Side-chain replacements in a minibinder against a SUKH-3 domain-containing protein

Target, a SUKH-3 domain-containing protein (possibly one domain of it): MGCGPSVLEALGLAGWTAGRKIATAGWGQQLTDAGFELNDVALGVWGEFGELTIKSSSVRVPGSSLHIDPVDVCIDSAEEASSLRRRYAENYSPLGMWSVQFRSYIAASGRVVAVGPNWLWPLGSTFVEALAYVVDGDGGVNRAEQADWLANCLPGR

Starting binder, 74 residues: DEELKEKYKKAYEEGDAEELLKLIKEFVKKGILTEDFVDSIFPGVLEKKEEEISEKEQESLNVLAELIYHKMLN

Predicted structure:
Amino acid sequence: MGCGPSVLEALGLAGWTAGRKIATAGWGQQLTDAGFELNDVALGVWGEFGELTIKSSSVRVPGSSLHIDPVDVCIDSAEEASSLRRRYAENYSPLGMWSVQFRSYIAASGRVVAVGPNWLWPLGSTFVEALAYVVDGDGGVNRAEQADWLANCLPGR
Amino acid sequence: DEELKEKYKKAYEEGDAEELLKLIKEFVKKGILTEDFVDSIFPGVLEKKEEEISEKEQESLNVLAELIYHKMLN
Repeated sequence: MGCGPSVLEALGLAGWTAGRKIATAGWGQQLTDAGFELNDVALGVWGEFGELTIKSSSVRVPGSSLHIDPVDVCIDSAEEASSLRRRYAENYSPLGMWSVQFRSYIAASGRVVAVGPNWLWPLGSTFVEALAYVVDGDGGVNRAEQADWLANCLPGR
Repeated sequence: DEELKEKYKKAYEEGDAEELLKLIKEFVKKGILTEDFVDSIFPGVLEKKEEEISEKEQESLNVLAELIYHKMLN
């Protein structure tokens, strides 16, 4: 993974080491049961980064985080993923929670997005770019998009 | 309102959560922001004091503050 020094530091603080692979036996079945199509990018990210919470650098203002837990995110989220598929024409798999409260998804292309009730945040075109955004920010570039097409897919949040 | 805008930019750049919440409420009171916009990111925040925002909720405030900074002040 081609990560900058600050991202590597954040990963290390979260418990990541090169070659990390966690046991994800049964995760594929759980996500398939929840209505998701698996893809190799998501499987790779889950195996290497699952269970980690990657926190922003101490100099990022404001602070941010990404917690990788696709099994938790897949609960009651298939309609949300379907909305993303219709909007962007690709399958999204659960990834985790961005900034604690926002569900995040990763596409077969590696694109990572986070969603709110009617807002969408493209976090990066690849997982590494999303980590860079979470850890370092991006110098004031505004990523948020109003996404009223999501509102009906987030009941009871 | 230029003065409030500059106060907000300073508070945002300094990470001053208490001042940011105060200014967000002033923006809503003056009609610069709508309650609907604020509630779309952090439901219920307008009824909270800064001390009532949990550690978990702080990142929701961070997301709201970043939206205001980039969408409203630019």

The site on the target consisted mostly of loops, around residues 60–64, 99–100, 117–119 and 138–144. Neighbouring strands supplied Ser65, Gln101 and the aromatic Trp98, Phe102 and Trp121, and a helix supplied Tyr133. The binder laid its fourth helix across this surface, flanked by residues from helices 1 and 3. All complexes were modelled, so the structures and binding outcomes are predictions rather than measurements.

Each mutant was made from the current lead, initially the starting binder, and compared with it. Replacements always refer to the binder.

1. Here E13K + N62E + K71I sharply lowered predicted binding, and the mutant was discarded. In the current lead, binder Asn62 lay against target Pro62 and hydrogen-bonded to the Gly63 backbone, while binder Lys71 met target Asn142 and bonded to the Ala144 backbone. Binder Glu13 only grazed target Val61. Neither glutamate nor isoleucine has a side-chain donor to offer a backbone carbonyl, but the mutant had no reliable pose in which to check this explanation.

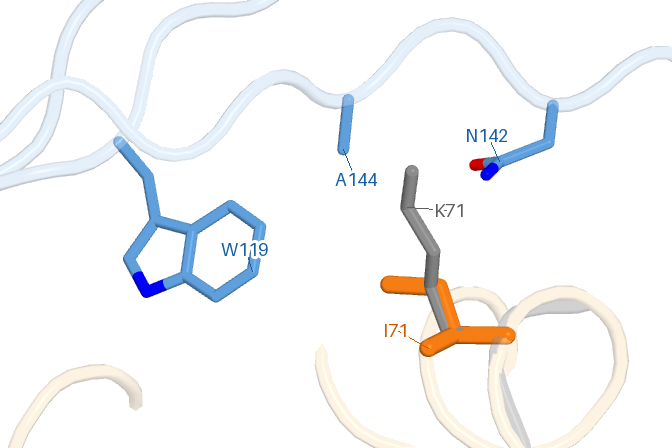
K71I near target Trp119, Asn142 and Ala144, overlaid on the current lead's pose, with the old side chain gray, the new one orange and target residues blue. The close-ups each come from a single predicted structure, whose polar contacts are dashed; the description keeps to bonds found in a majority of the models.

2. With F37E + E59A + E66K, the binder was predicted to bind much less tightly. On helix 4, Glu59 had rested against target Ser64, Ser99 and Val100 and hydrogen-bonded to both the side chain and backbone of Ser65. Binder Glu66 had bonded to target Tyr133, and Phe37, on helix 3, had covered target Trp119. Both carboxylates and the ring were removed together, and no dependable complex emerged, so the loss could not be apportioned.

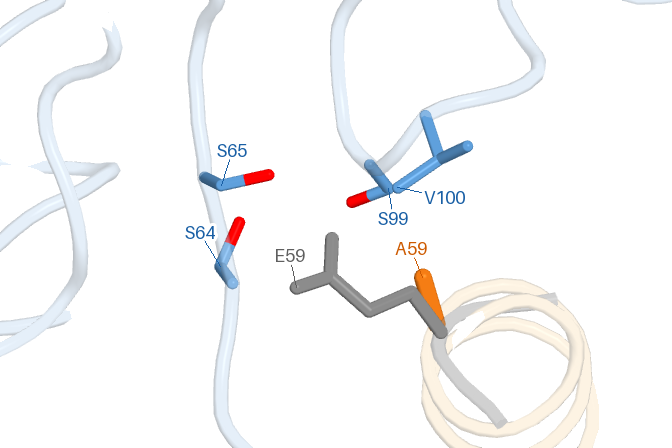
E59A near target Ser64, Ser65, Ser99 and Val100, overlaid on the current lead's pose.

3. E14D + F37K + E59D seemed not to matter for predicted binding, and the current lead was retained. The shorter Asp59 kept a hydrogen bond to target Ser65, though it no longer reached that residue's backbone or Val100. Binder Lys37 and Ser40 lost their interactions with target Trp119, Glu66 gained a bond to target Asn142, and position 14 remained peripheral. Apparently the Phe37 ring was dispensable and either acid could serve at position 59.

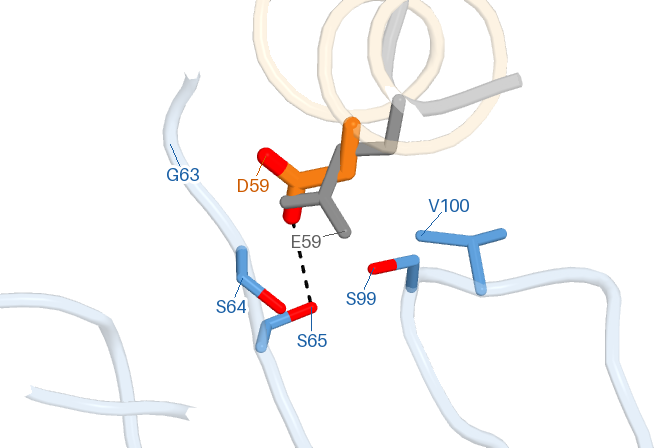
E59D beside target Ser64, Ser65, Ser99 and Val100.

4. As far as predicted binding went, K56R + E59K + L67W was highly detrimental. Binder Lys56 had leaned on target Val100 and Leu67 on target Trp119, but the mutant could not be placed with confidence. Lysine at 59 cannot accept hydrogen bonds as a carboxylate does, and tryptophan at 67 may have been too bulky, although neither replacement was isolated.

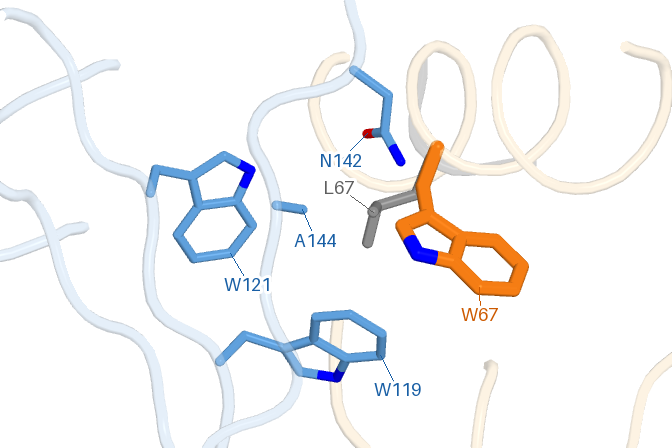
L67W among target Trp119, Trp121, Asn142 and Ala144, overlaid on the current lead's pose.

5. For the E59S mutant, the predicted strength of binding shrank, and the pose became uncertain. This single replacement showed that position 59 mattered in its own right. Serine can form hydrogen bonds, but it is short and uncharged, and it probably could not engage target Ser65 as glutamate and aspartate had.

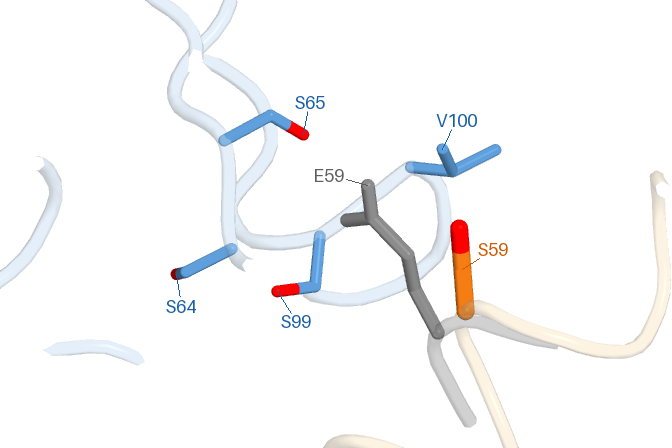
E59S with target Ser64, Ser65, Ser99 and Val100.

6. Here E59R + S60R + N62L lowered predicted binding severely and left no convincing pose. These helix 4 positions had hydrogen-bonded to target Ser65, Gln101 and Gly63, respectively. Two long cations and a hydrocarbon side chain were presumably a poor match for that polar stretch.

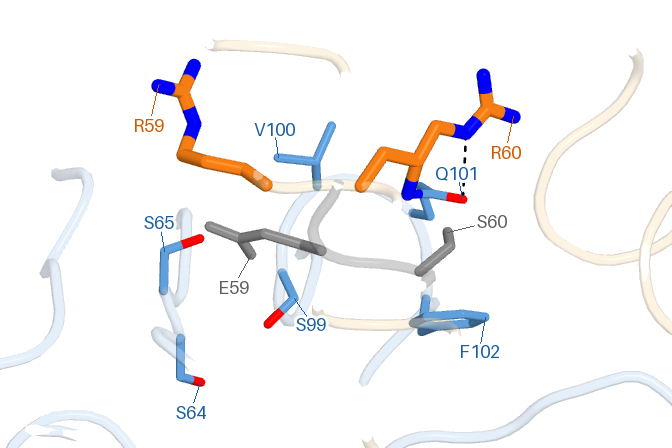
E59R + S60R near target Ser65, Ser99, Val100 and Gln101.

7. With I41F + L67F + H70Q, the binder was predicted to bind much more tightly, and this mutant became the current lead. Binder His70 had contacted target Gly140 and Asn142, bonding to the Gly140 backbone. Gln70 instead lay along that loop and bonded to the backbones of Val141, Arg143 and Ala144. Binder Phe67 met target Trp121 and Ala144, where leucine had met Trp119, and Phe41 rested on Trp119, where isoleucine had touched both tryptophans. Binder Glu66 gained a salt bridge to target Arg60 and contact with Trp121, while Phe37 left Trp119 and Ser40 traded its bond there for contact with Pro117. Rings suit a tryptophan-rich surface and a flexible amide suits exposed backbone, but the gain belonged to the three replacements jointly.

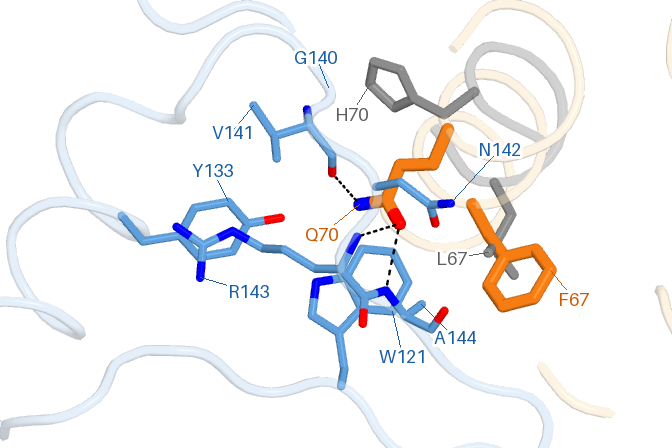
H70Q + L67F against target Trp121 and the loop from Gly140 to Ala144.

8. E13D + E59R + E66H seemed to hurt predicted binding badly, and no trustworthy pose was found. Besides the acid at 59, the mutant gave up binder Glu66, which had paired with target Arg60 and Tyr133 despite the like charge of nearby Asp138. Histidine could not be expected to sustain that salt bridge. The replacement at 13 was conservative and lay at the rim.

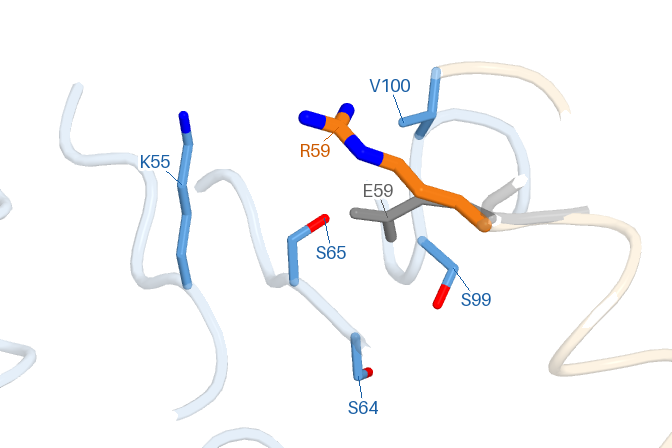
E59R near target Lys55, Ser65, Ser99 and Val100, overlaid on the current lead's pose.

9. In terms of predicted binding, M72I was beneficial, and it was carried into the current lead. Neither methionine nor isoleucine at this helix 4 position touched the target consistently, so the contacts did not explain the gain. An effect on the binder's own packing was one possibility.

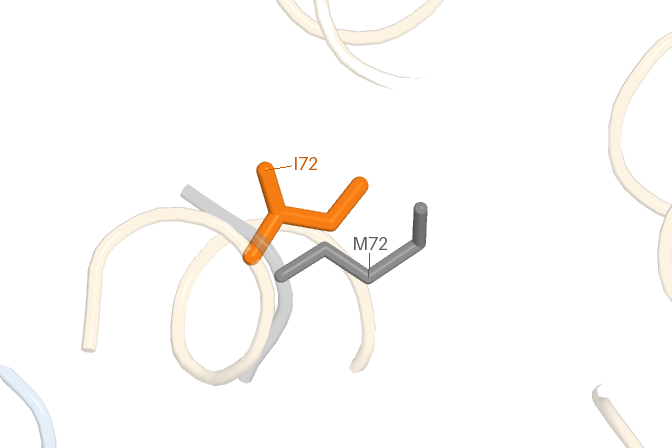
M72I, with no target residue close enough to be drawn.

10. For the E13Y + S54D + K71M mutant, predicted binding strength fell steeply. Binder Lys71 had hydrogen-bonded to target Asn142 and the Ala144 backbone, whereas methionine, lacking the amino group, held no stable contact. Binder Gln70 also lost its bond to Ala144, and Asn74 its contact with Asn142. Tyr13 merely brushed target Val61, and loop position 54 stayed clear of the target.

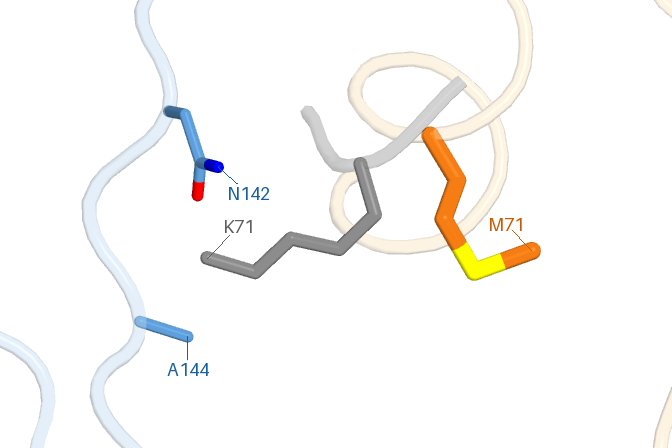
K71M beside target Asn142 and Ala144.

11. Here V63I + E66L + L73M greatly lowered predicted binding, and the complex had no well-defined arrangement. Binder Val63 had nestled among target Trp98, Phe102 and Trp121, where even one extra carbon might crowd the rings. Leucine at 66 could not replace the polar links to target Arg60 and Tyr133. Binder Leu73 had only skimmed target Gly139 and Gly140.

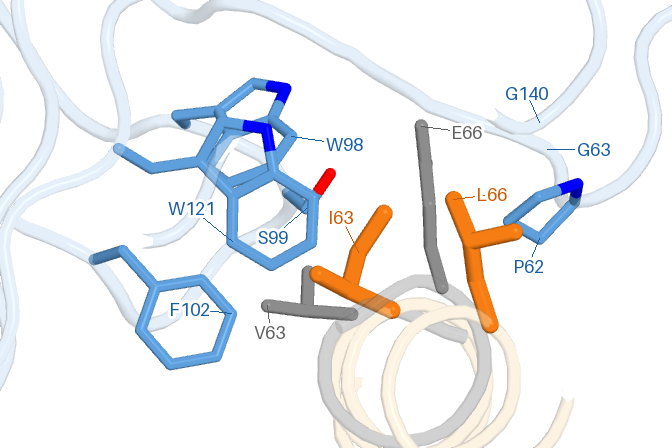
V63I + E66L near target Trp98, Phe102 and Trp121.

12. With E13T + F67M + Q70S, the modelled binder appeared to hold the target far less tightly. Met67 kept the contacts of phenylalanine with target Trp121 and Ala144, and Thr13 stayed marginal. Ser70, however, touched only target Asn142 and made none of glutamine's backbone bonds, while binder Lys71 and Asn74 also lost their hold on that loop. The pattern suggested, without proving, that position 70 needed more reach.

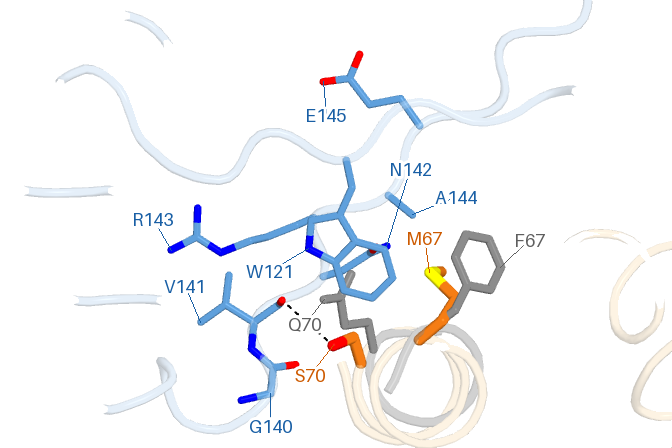
Q70S + F67M with target Trp121 and residues Gly140 to Glu145.

13. L73F seemed very harmful to predicted binding. Phenylalanine lost the faint contact of leucine with target Gly139 and Gly140. Elsewhere on the helix, binder Lys56, Glu59 and Tyr69 lost contact with target Val100, Ser64 and Gly140, respectively. The larger side chain may have altered how the whole helix was seated.

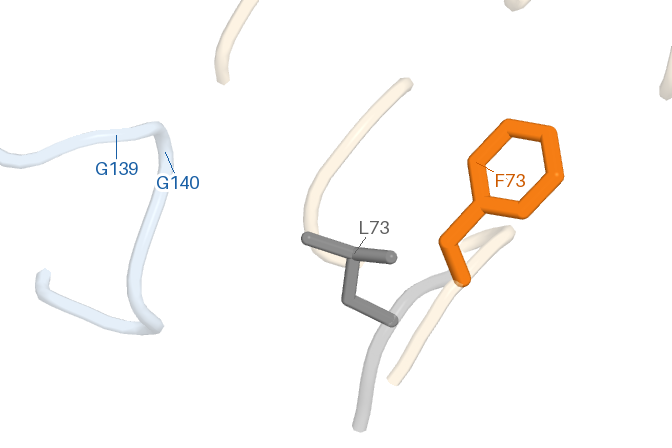
L73F near target Gly139 and Gly140.

14. As for predicted binding, K71M alone was strongly detrimental. The hydrogen bonds to target Asn142 and the Ala144 backbone disappeared, with no other contact changes. Because methionine is nearly as long as lysine, the charged amino group was probably what mattered. This replacement was enough to produce a loss like that of mutant 10.

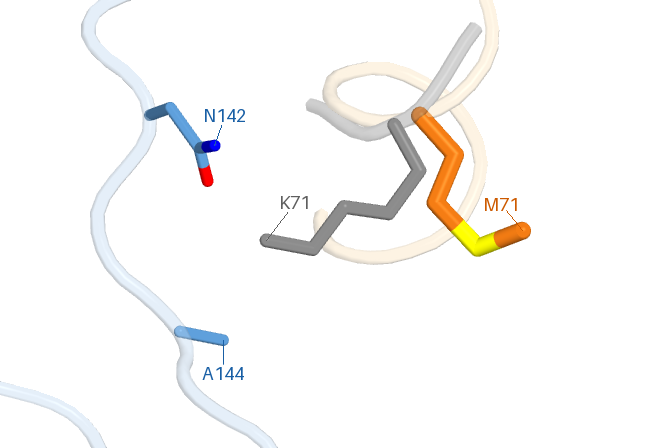
K71M with target Asn142 and Ala144.

15. For the E13Y + A17S + F37D mutant, predicted binding strength persisted, and the current lead stayed in place. Tyr13 grazed target Val61 and Gly139, position 17 on helix 2 remained out of contact, and Asp37 gave up a slight touch on target Gln146. Binder Gln70 gained contact with target Trp121, perhaps offsetting Glu59's loss of Ser64 and of its bond to the Ser65 backbone.

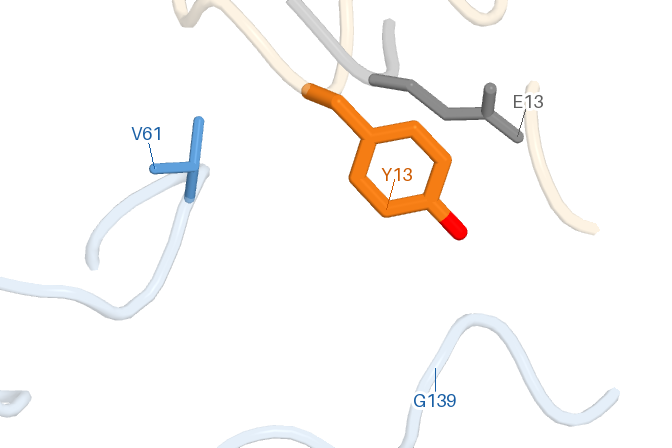
E13Y near target Val61 and Gly139.

16. Here S40R + F41W + S60D cut predicted binding drastically and yielded no credible pose. On helix 3, Ser40 had sat against target Pro117, and Phe41 by now touched both Trp119 and Trp121. Enlarging both may have overfilled this edge of the site. Aspartate also put a charge where binder Ser60 had bonded to target Gln101, and these effects were not separable.

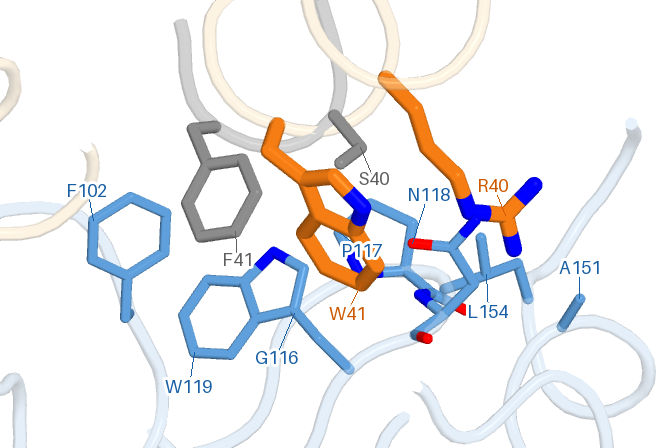
F41W + S40R near target Pro117, Asn118 and Trp119, overlaid on the current lead's pose.

17. With E13Y alone, the binder was predicted to bind much less tightly. Position 13 still only grazed target Val61, yet binder Asn62 lost its bond to target Gly63, and Glu66 lost its links to Arg60 and Tyr133. Binder Ser60 gained contacts with target Ser99 and Gln101, and Lys71 with Ala144. Since mutant 15 had tolerated the same tyrosine, the effect apparently depended on the surrounding sequence, and the local contacts did not explain it.

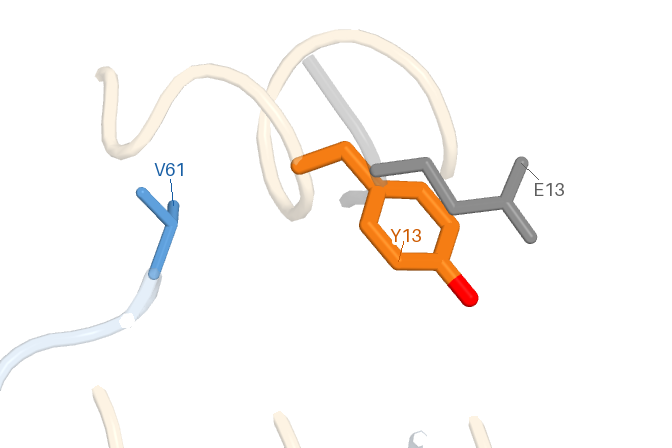
E13Y beside target Val61.

18. F27M + E35K + F37D seemed to help predicted binding, and the mutant became the current lead. None of the new side chains, at 27 on helix 2 or at 35 and 37 on helix 3, contacted the target steadily. Position 37 lost its slight touch on target Gln146, binder Tyr69 left target Gly140, and Gln70 lost its packing and backbone bond with target Val141. The contacts therefore offered no reason for the improvement, and no single replacement could be credited.

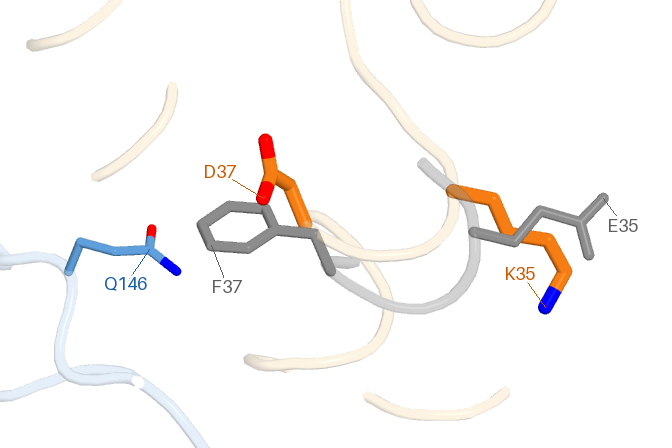
F37D + E35K with target Gln146.

Mutant 18 was the best design overall, with a confidently modelled interface and much stronger predicted binding than the starting binder. It carried F27M + E35K + F37D + I41F + L67F + H70Q + M72I.

Final binder: DEELKEKYKKAYEEGDAEELLKLIKEMVKKGILTKDDVDSFFPGVLEKKEEEISEKEQESLNVLAEFIYQKILN

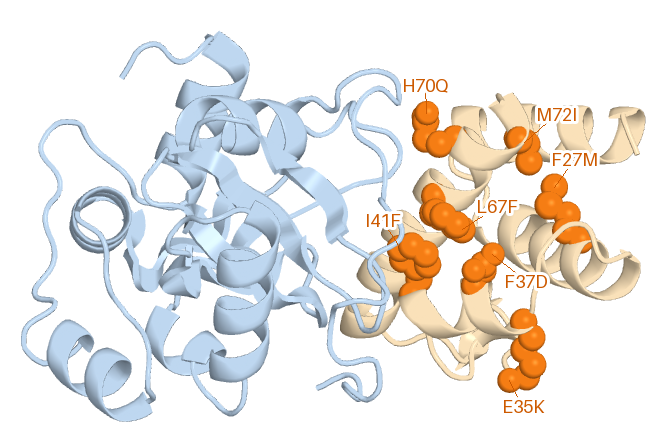
The final complex, with the target pale blue, the binder pale orange and side chains that differ from the start as orange spheres.

The predictions favored a binder whose fourth helix set a hydrophobic centre between polar anchors. At the centre, Val63 fitted among target Trp98, Phe102 and Trp121, with Phe41 and Phe67 covering the nearby Trp119, Trp121 and Ala144. The anchors were an acid at 59 for target Ser65, Asn62 for the Gly63 backbone, and Glu66 for Arg60 and Tyr133. Binder Tyr12 and Lys56 added packing on target Pro62 and Val100. Facing the target's 140–144 loop, the models preferred glutamine at 70 and lysine at 71, although in the final complex Gln70 only rested on Gly140, Lys71 was not among the main contacts, and Asn74 bonded to Arg143.

The clearest things to avoid, each shown by a single replacement, were serine at 59, methionine at 71, phenylalanine at 73 and, depending on context, tyrosine at 13. Positive charge at 59, loss of the acid at 66, serine at 70, tryptophan at 41 or 67 and extra bulk at 40 or 63 were disfavored only in combinations. Position 37 needed no ring, and the gains from replacements outside the contact surface suggested that the rest of the binder also shaped predicted binding.